# Side-chain swaps in a minibinder against a YciI family protein

The target was a YciI family protein from Pseudomonadota, or possibly one domain of it. Its site was a mostly helical surface, with a hydrophobic patch bordered by charged residues.

Target sequence: MFVVNLSYKKPISEIEKQIEAHRAFLDIYYKGGYFLASGAKNPRNGSIILVNSKIKRDTLEKILLEDPFSIEGIADYEIIEFVPSKYAAILADSI

Starting 80-residue minibinder: MTREERIRRIRIRLNLFLRILRRLRRAKEAGGDEAELAEILAPLAEIAKDAPVDTLREEGVMSAEDARRLMDEIRREVLR

All structures and effects on binding described here were computed predictions, not laboratory measurements.

Initially, binder helix 1 set Ile12, Leu16 and Ile20 along the target's Glu20 to Ile28 stretch, with arginines reaching nearby acids. Helix 2 contributed Glu36, Ile40 and Leu44. Each design was made from and compared with the best design so far, and swaps were carried forward only where stated.

## 1. Positions 12 and 16

Proline in place of Ile12, with tyrosine in place of Leu16, made predicted binding weaker. The original helix 1 residues had covered target Glu20, Ala21, Ala24, Phe25 and Ile28, whereas the variant could not be placed reliably. Either helix distortion by proline or crowding by tyrosine may have been responsible.

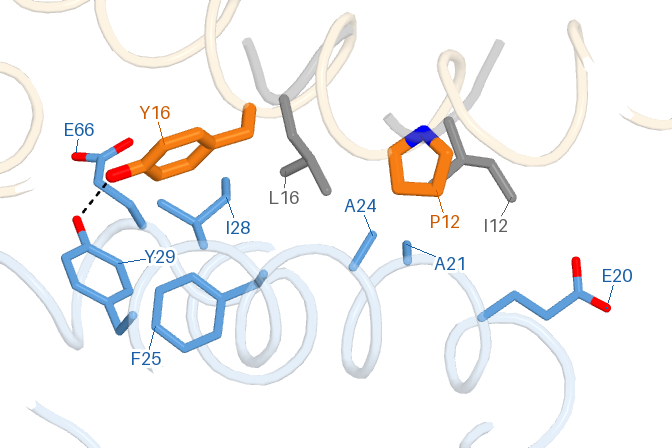
Pro12 and Tyr16 near target Glu20, Ala24, Phe25 and Ile28, with old side chains gray, new ones orange and target residues blue. Throughout, dashed lines are the polar contacts of just the one model drawn; the description keeps to bonds found in a majority of the models.

## 2. Positions 13 and 43

Against the target, tyrosine in place of Arg13 and isoleucine in place of Pro43 made for a far better predicted binder. Arg13 had paired with target Asp27 but sat near positive Lys31; Tyr13 lay against target Ala24 and Ile28. In helix 2, Ile43 reached target Gly32 and Tyr34, where proline had made no lasting contact. Less repulsion, more packing and a more regular helix may all have helped. Both swaps were kept.

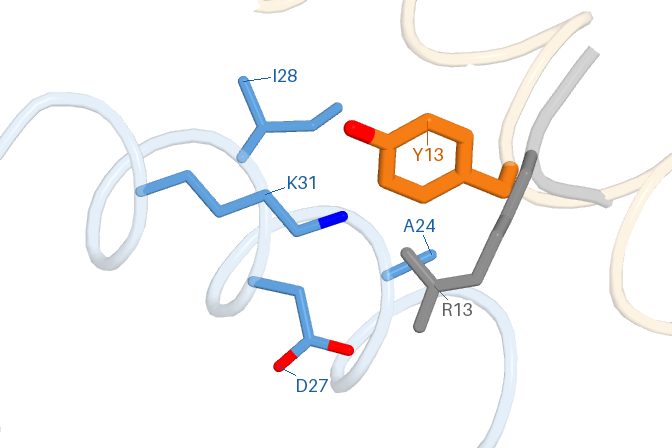
Tyrosine in place of Arg13, beside target Ala24, Asp27, Ile28 and Lys31.

## 3. Positions 17 and 47

Asparagine in place of Phe17, with proline in place of Ile47, was predicted to be a large setback. The old residues had rested on target Ile28 and Lys31 respectively, and no dependable arrangement emerged without them. Lost hydrophobic surface or a disrupted helix 2 could explain this.

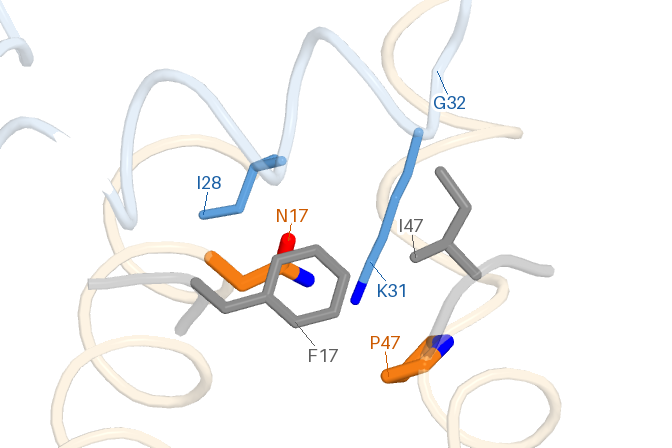
Asn17 and Pro47 overlaid on the earlier pose, near target Ile28, Lys31 and Gly32.

## 4. Positions 17 and 40

The computed outcome for tryptophan in place of Phe17 and valine in place of Ile40, relative to the best design so far, was a gain. Trp17 preserved the contact with target Ile28, while position 40 moved from target Tyr34 to Ile63. The broader ring or the smaller valine may have fitted more snugly. Both were carried forward.

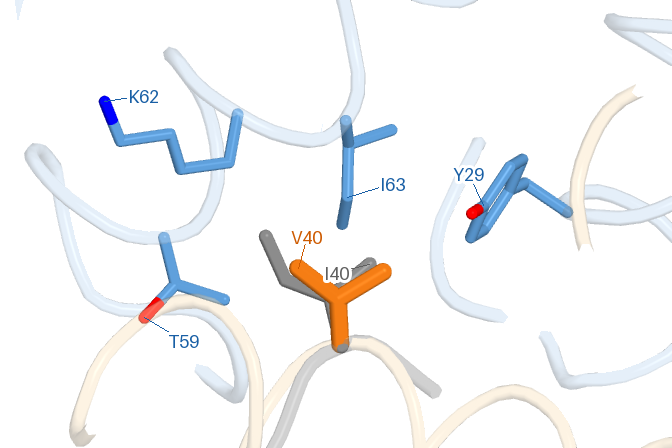
Val40, with the old binder superimposed, near target Tyr29, Thr59, Lys62 and Ile63.

## 5. Positions 19 and 20

Tyrosines in place of Arg19 and Ile20 made modelled binding far weaker. These helix 1 residues had touched target Ile71 and Glu66 respectively. The variant's placement was uncertain, perhaps because adjacent rings were too bulky here.

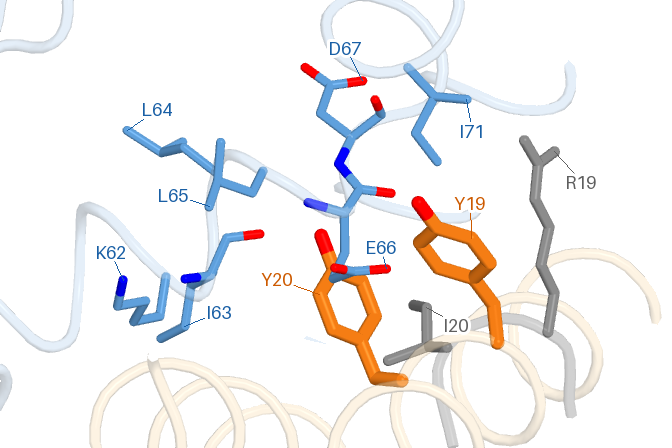
Tyr19 and Tyr20 overlaid on the earlier pose, near target Lys62, Glu66 and Ile71.

## 6. Positions 39 and 51

Tyrosine in place of Glu39 and histidine in place of Ala51 made for a much worse predicted binder. In helix 2, Glu39 had lain against target Lys56 and hydrogen-bonded to Thr59, while Ala51 had no regular partner. No convincing complex resulted, possibly because the glutamate's interactions were lost.

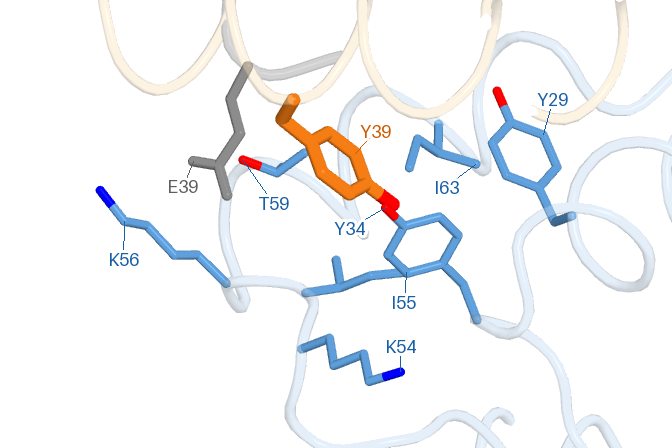
Tyrosine in place of Glu39, near target Ile55, Lys56 and Thr59.

## 7. Positions 12 and 13

Phenylalanine in place of Ile12, with leucine in place of Tyr13, was a predicted setback. Position 12 left target Glu20 for Ala24, Phe25 and Ile28, and position 13 retained only target Ile28. Binder Leu16 lost target Ile28 and Pro68, suggesting that the new ring competed for its patch.

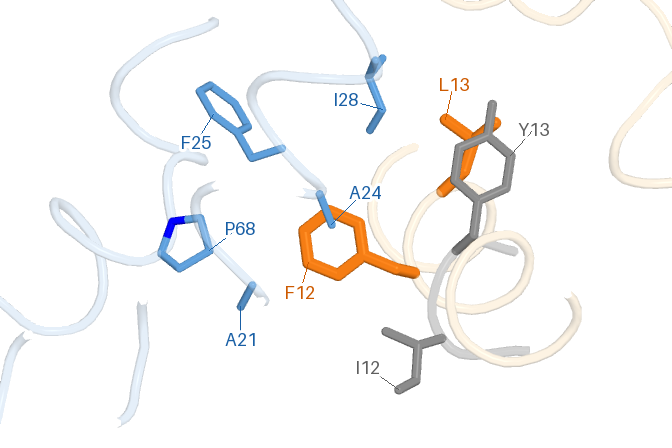
Phe12 and Leu13, with the old binder superimposed, near target Ala24, Phe25 and Ile28.

## 8. Positions 16 and 36

For phenylalanine in place of Leu16 and glutamine in place of Glu36, the computed outcome was a large loss. Leu16 had occupied the hydrophobic patch, and Glu36 had adjoined target Asp58 and Lys62. Although glutamine removed a like-charge pairing, the variant found no reliable position, perhaps because phenylalanine fitted poorly.

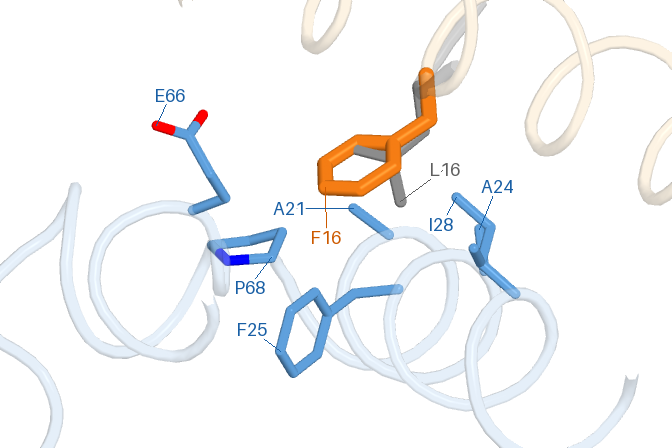
Phenylalanine in place of Leu16, among target Ala24, Phe25, Ile28 and Pro68.

## 9. Position 13

Tryptophan in place of Tyr13 made predicted binding weaker. Tyrosine had covered target Ala24, Asp27 and Ile28, but tryptophan only grazed Ala24 and Ile28. The larger ring apparently could not settle as closely.

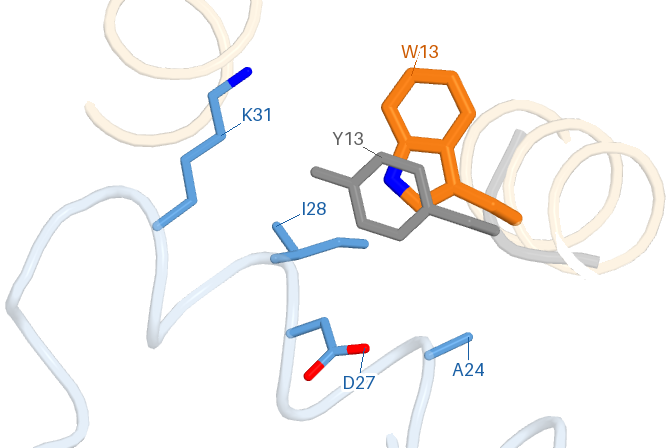
Tryptophan in place of Tyr13, beside target Ala24, Asp27, Ile28 and Lys31.

## 10. Positions 16 and 39

Against the target, tryptophan in place of Leu16 and tyrosine in place of Glu39 made for a far worse modelled binder. Leucine's hydrophobic packing and glutamate's hydrogen bond to target Thr59 gave way to an unresolved interface. Either ring may have been too large.

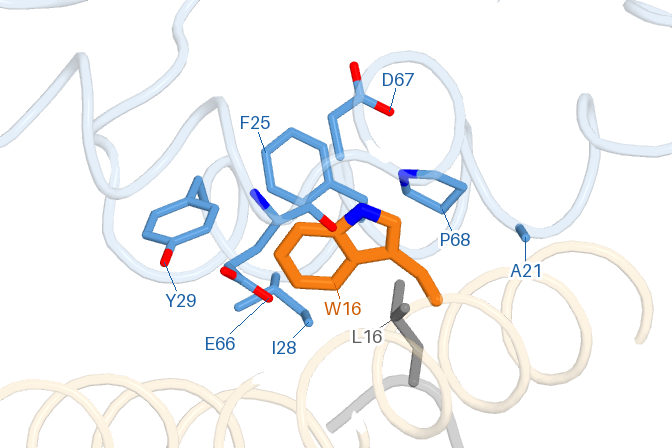
Trp16 overlaid on the earlier pose, near target Phe25, Ile28 and Pro68.

## 11. Position 51

Serine in place of Ala51 was likely a wash for predicted binding. Alanine had made no consistent contact and serine merely brushed target Lys31, suggesting a peripheral position. Alanine stayed.

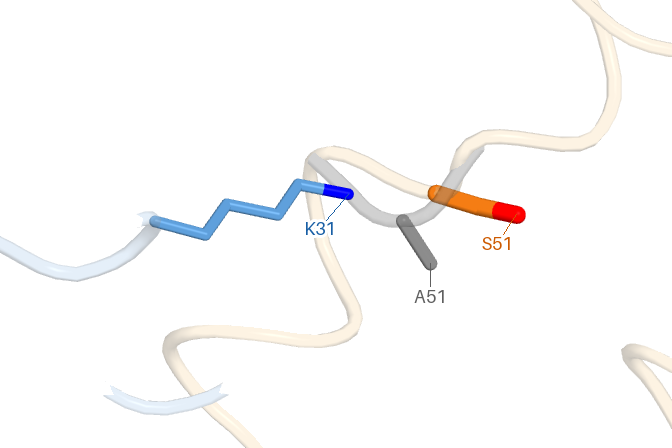
Serine in place of Ala51, near target Lys31.

## 12. Position 39

The computed outcome for tryptophan in place of Glu39, against the best design so far, was a large loss. Glutamate had engaged target Lys56 and Thr59, and this swap alone left the binder without a trustworthy placement. Together with the Tyr39 designs, it suggested that aromatic bulk suited this polar edge poorly.

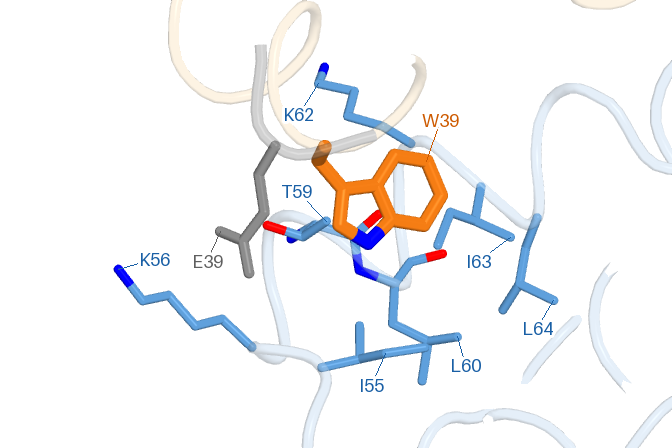
Trp39 overlaid on the earlier pose, near target Lys56, Thr59 and Ile63.

## 13. Positions 46 and 49

Isoleucine in place of Glu46, with phenylalanine in place of Lys49, made predicted binding far stronger. Glu46 had hydrogen-bonded to target Tyr34, yet neither new helix 2 residue consistently touched the target, so their contacts did not explain the gain. The binder shifted, its Tyr13 hydrogen-bonding to target Asp27 and its Glu34 forming a salt bridge with target Lys62, which suggested an indirect effect. Both swaps were kept.

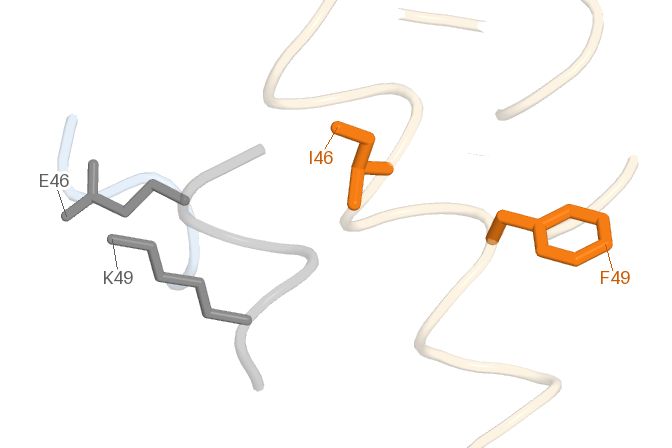
Ile46 and Phe49, with the old binder superimposed and no target residue close enough to draw.

## 14. Position 44

Alanine in place of Leu44 made for a better predicted binder. Leucine had touched target Ile28, Tyr29 and Tyr34; alanine met only Tyr29. However, binder Ile12, Leu16 and Val40 gained target Ala21, Pro68 and Ile63 respectively, so trimming this side chain plausibly let both helices sit closer. The swap was retained.

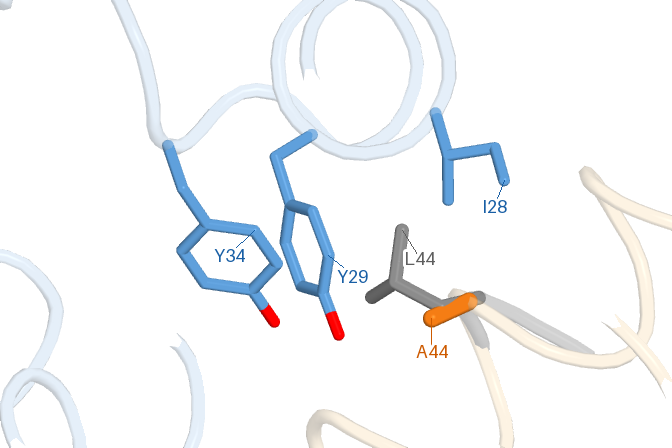
Alanine in place of Leu44, beside target Ile28, Tyr29 and Tyr34.

## 15. Positions 23 and 41

Glutamine in place of Arg23, with isoleucine in place of Leu41, was predicted to be a major setback. Arg23 had sat near the like charge of target Lys62, and Leu41 had only skimmed target Tyr29. These contacts did not explain why the variant lacked a well-defined binding arrangement.

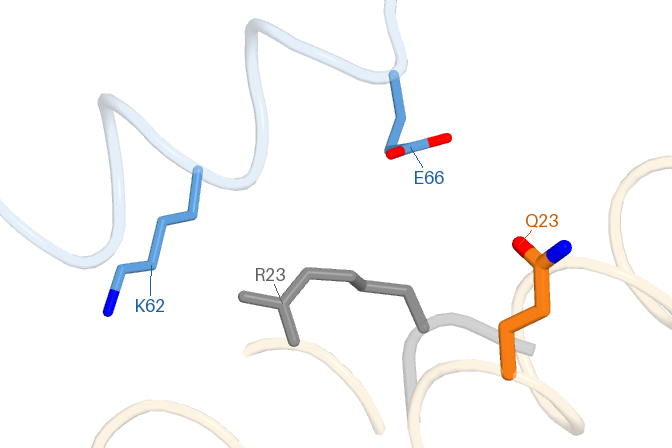
Gln23 overlaid on the earlier pose, near target Lys62 and Glu66.

## 16. Positions 23 and 40

For serine in place of Arg23 and threonine in place of Val40, the modelled outcome was a large loss. Ser23 scarcely reached target Glu66, while Thr40 exchanged target Ile63 for Gly32 and hydrogen-bonded to Tyr34. The binder shifted, and its Tyr13 lost target Ile28. Added polarity at position 40 may have hurt, although both designs lacking Arg23 fared badly.

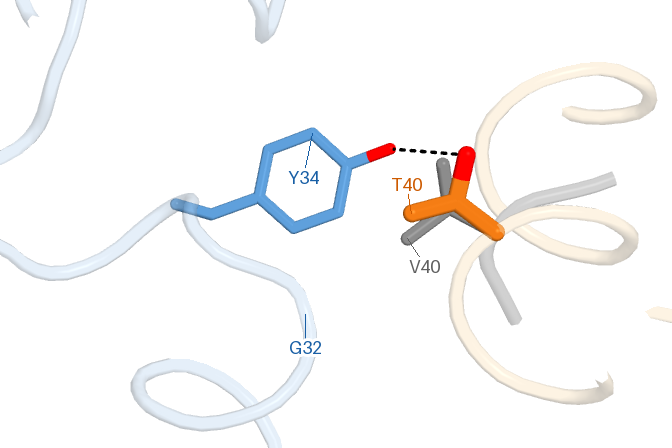
Thr40, with the old binder superimposed, near target Gly32 and Tyr34.

## 17. Position 34

Arginine in place of Glu34 made predicted binding far weaker. This binder loop residue had formed a salt bridge with target Lys62, whereas arginine found no stable partner, probably because the lysine repelled it. Binder Arg19 also lost its salt bridge to target Glu66.

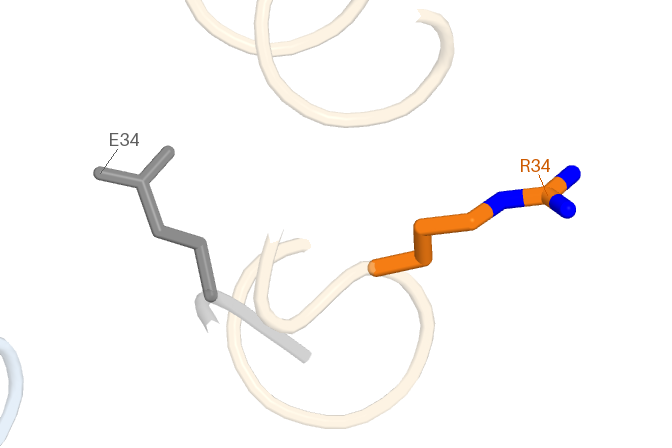
Arg34, with the old binder superimposed and no target residue close enough to draw.

## The best design and what the target favored

Design 14 was best overall, with far better predicted binding than the start. It carried Tyr13, Trp17, Val40, Ile43, Ala44, Ile46 and Phe49.

Final sequence: MTREERIRRIRIYLNLWLRILRRLRRAKEAGGDEAELAEVLAIAAIIAFDAPVDTLREEGVMSAEDARRLMDEIRREVLR

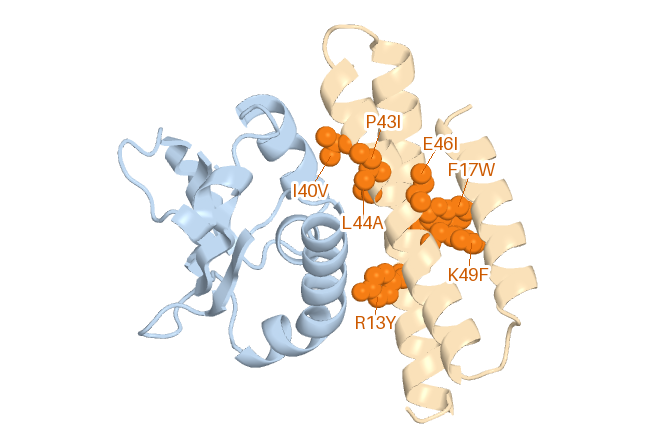
The final complex, with the target pale blue, the binder pale orange and changed side chains as orange spheres.

The predictions favored aliphatic residues at binder positions 12 and 16, over the target's Ala21, Ala24, Phe25 and Ile28. Tyrosine at 13 combined packing with a hydrogen bond to target Asp27. On helix 2, they favored compact nonpolar residues at 40 and 44, with Ile47 against target Ile28 and Lys31. Hydrophobic residues at 46 and 49 helped as a pair, apparently indirectly.

Around this core, binder Arg8, Arg19 and Glu34 complemented target Glu20, Glu66 and Lys62, while binder Glu36 hydrogen-bonded to target Lys56 and Thr59. The predictions argued most directly against arginine at binder position 34 and tryptophan at 13 or 39. Paired swaps also cautioned against helical prolines, aromatic rings at 16, 19 or 20, and replacing Arg23.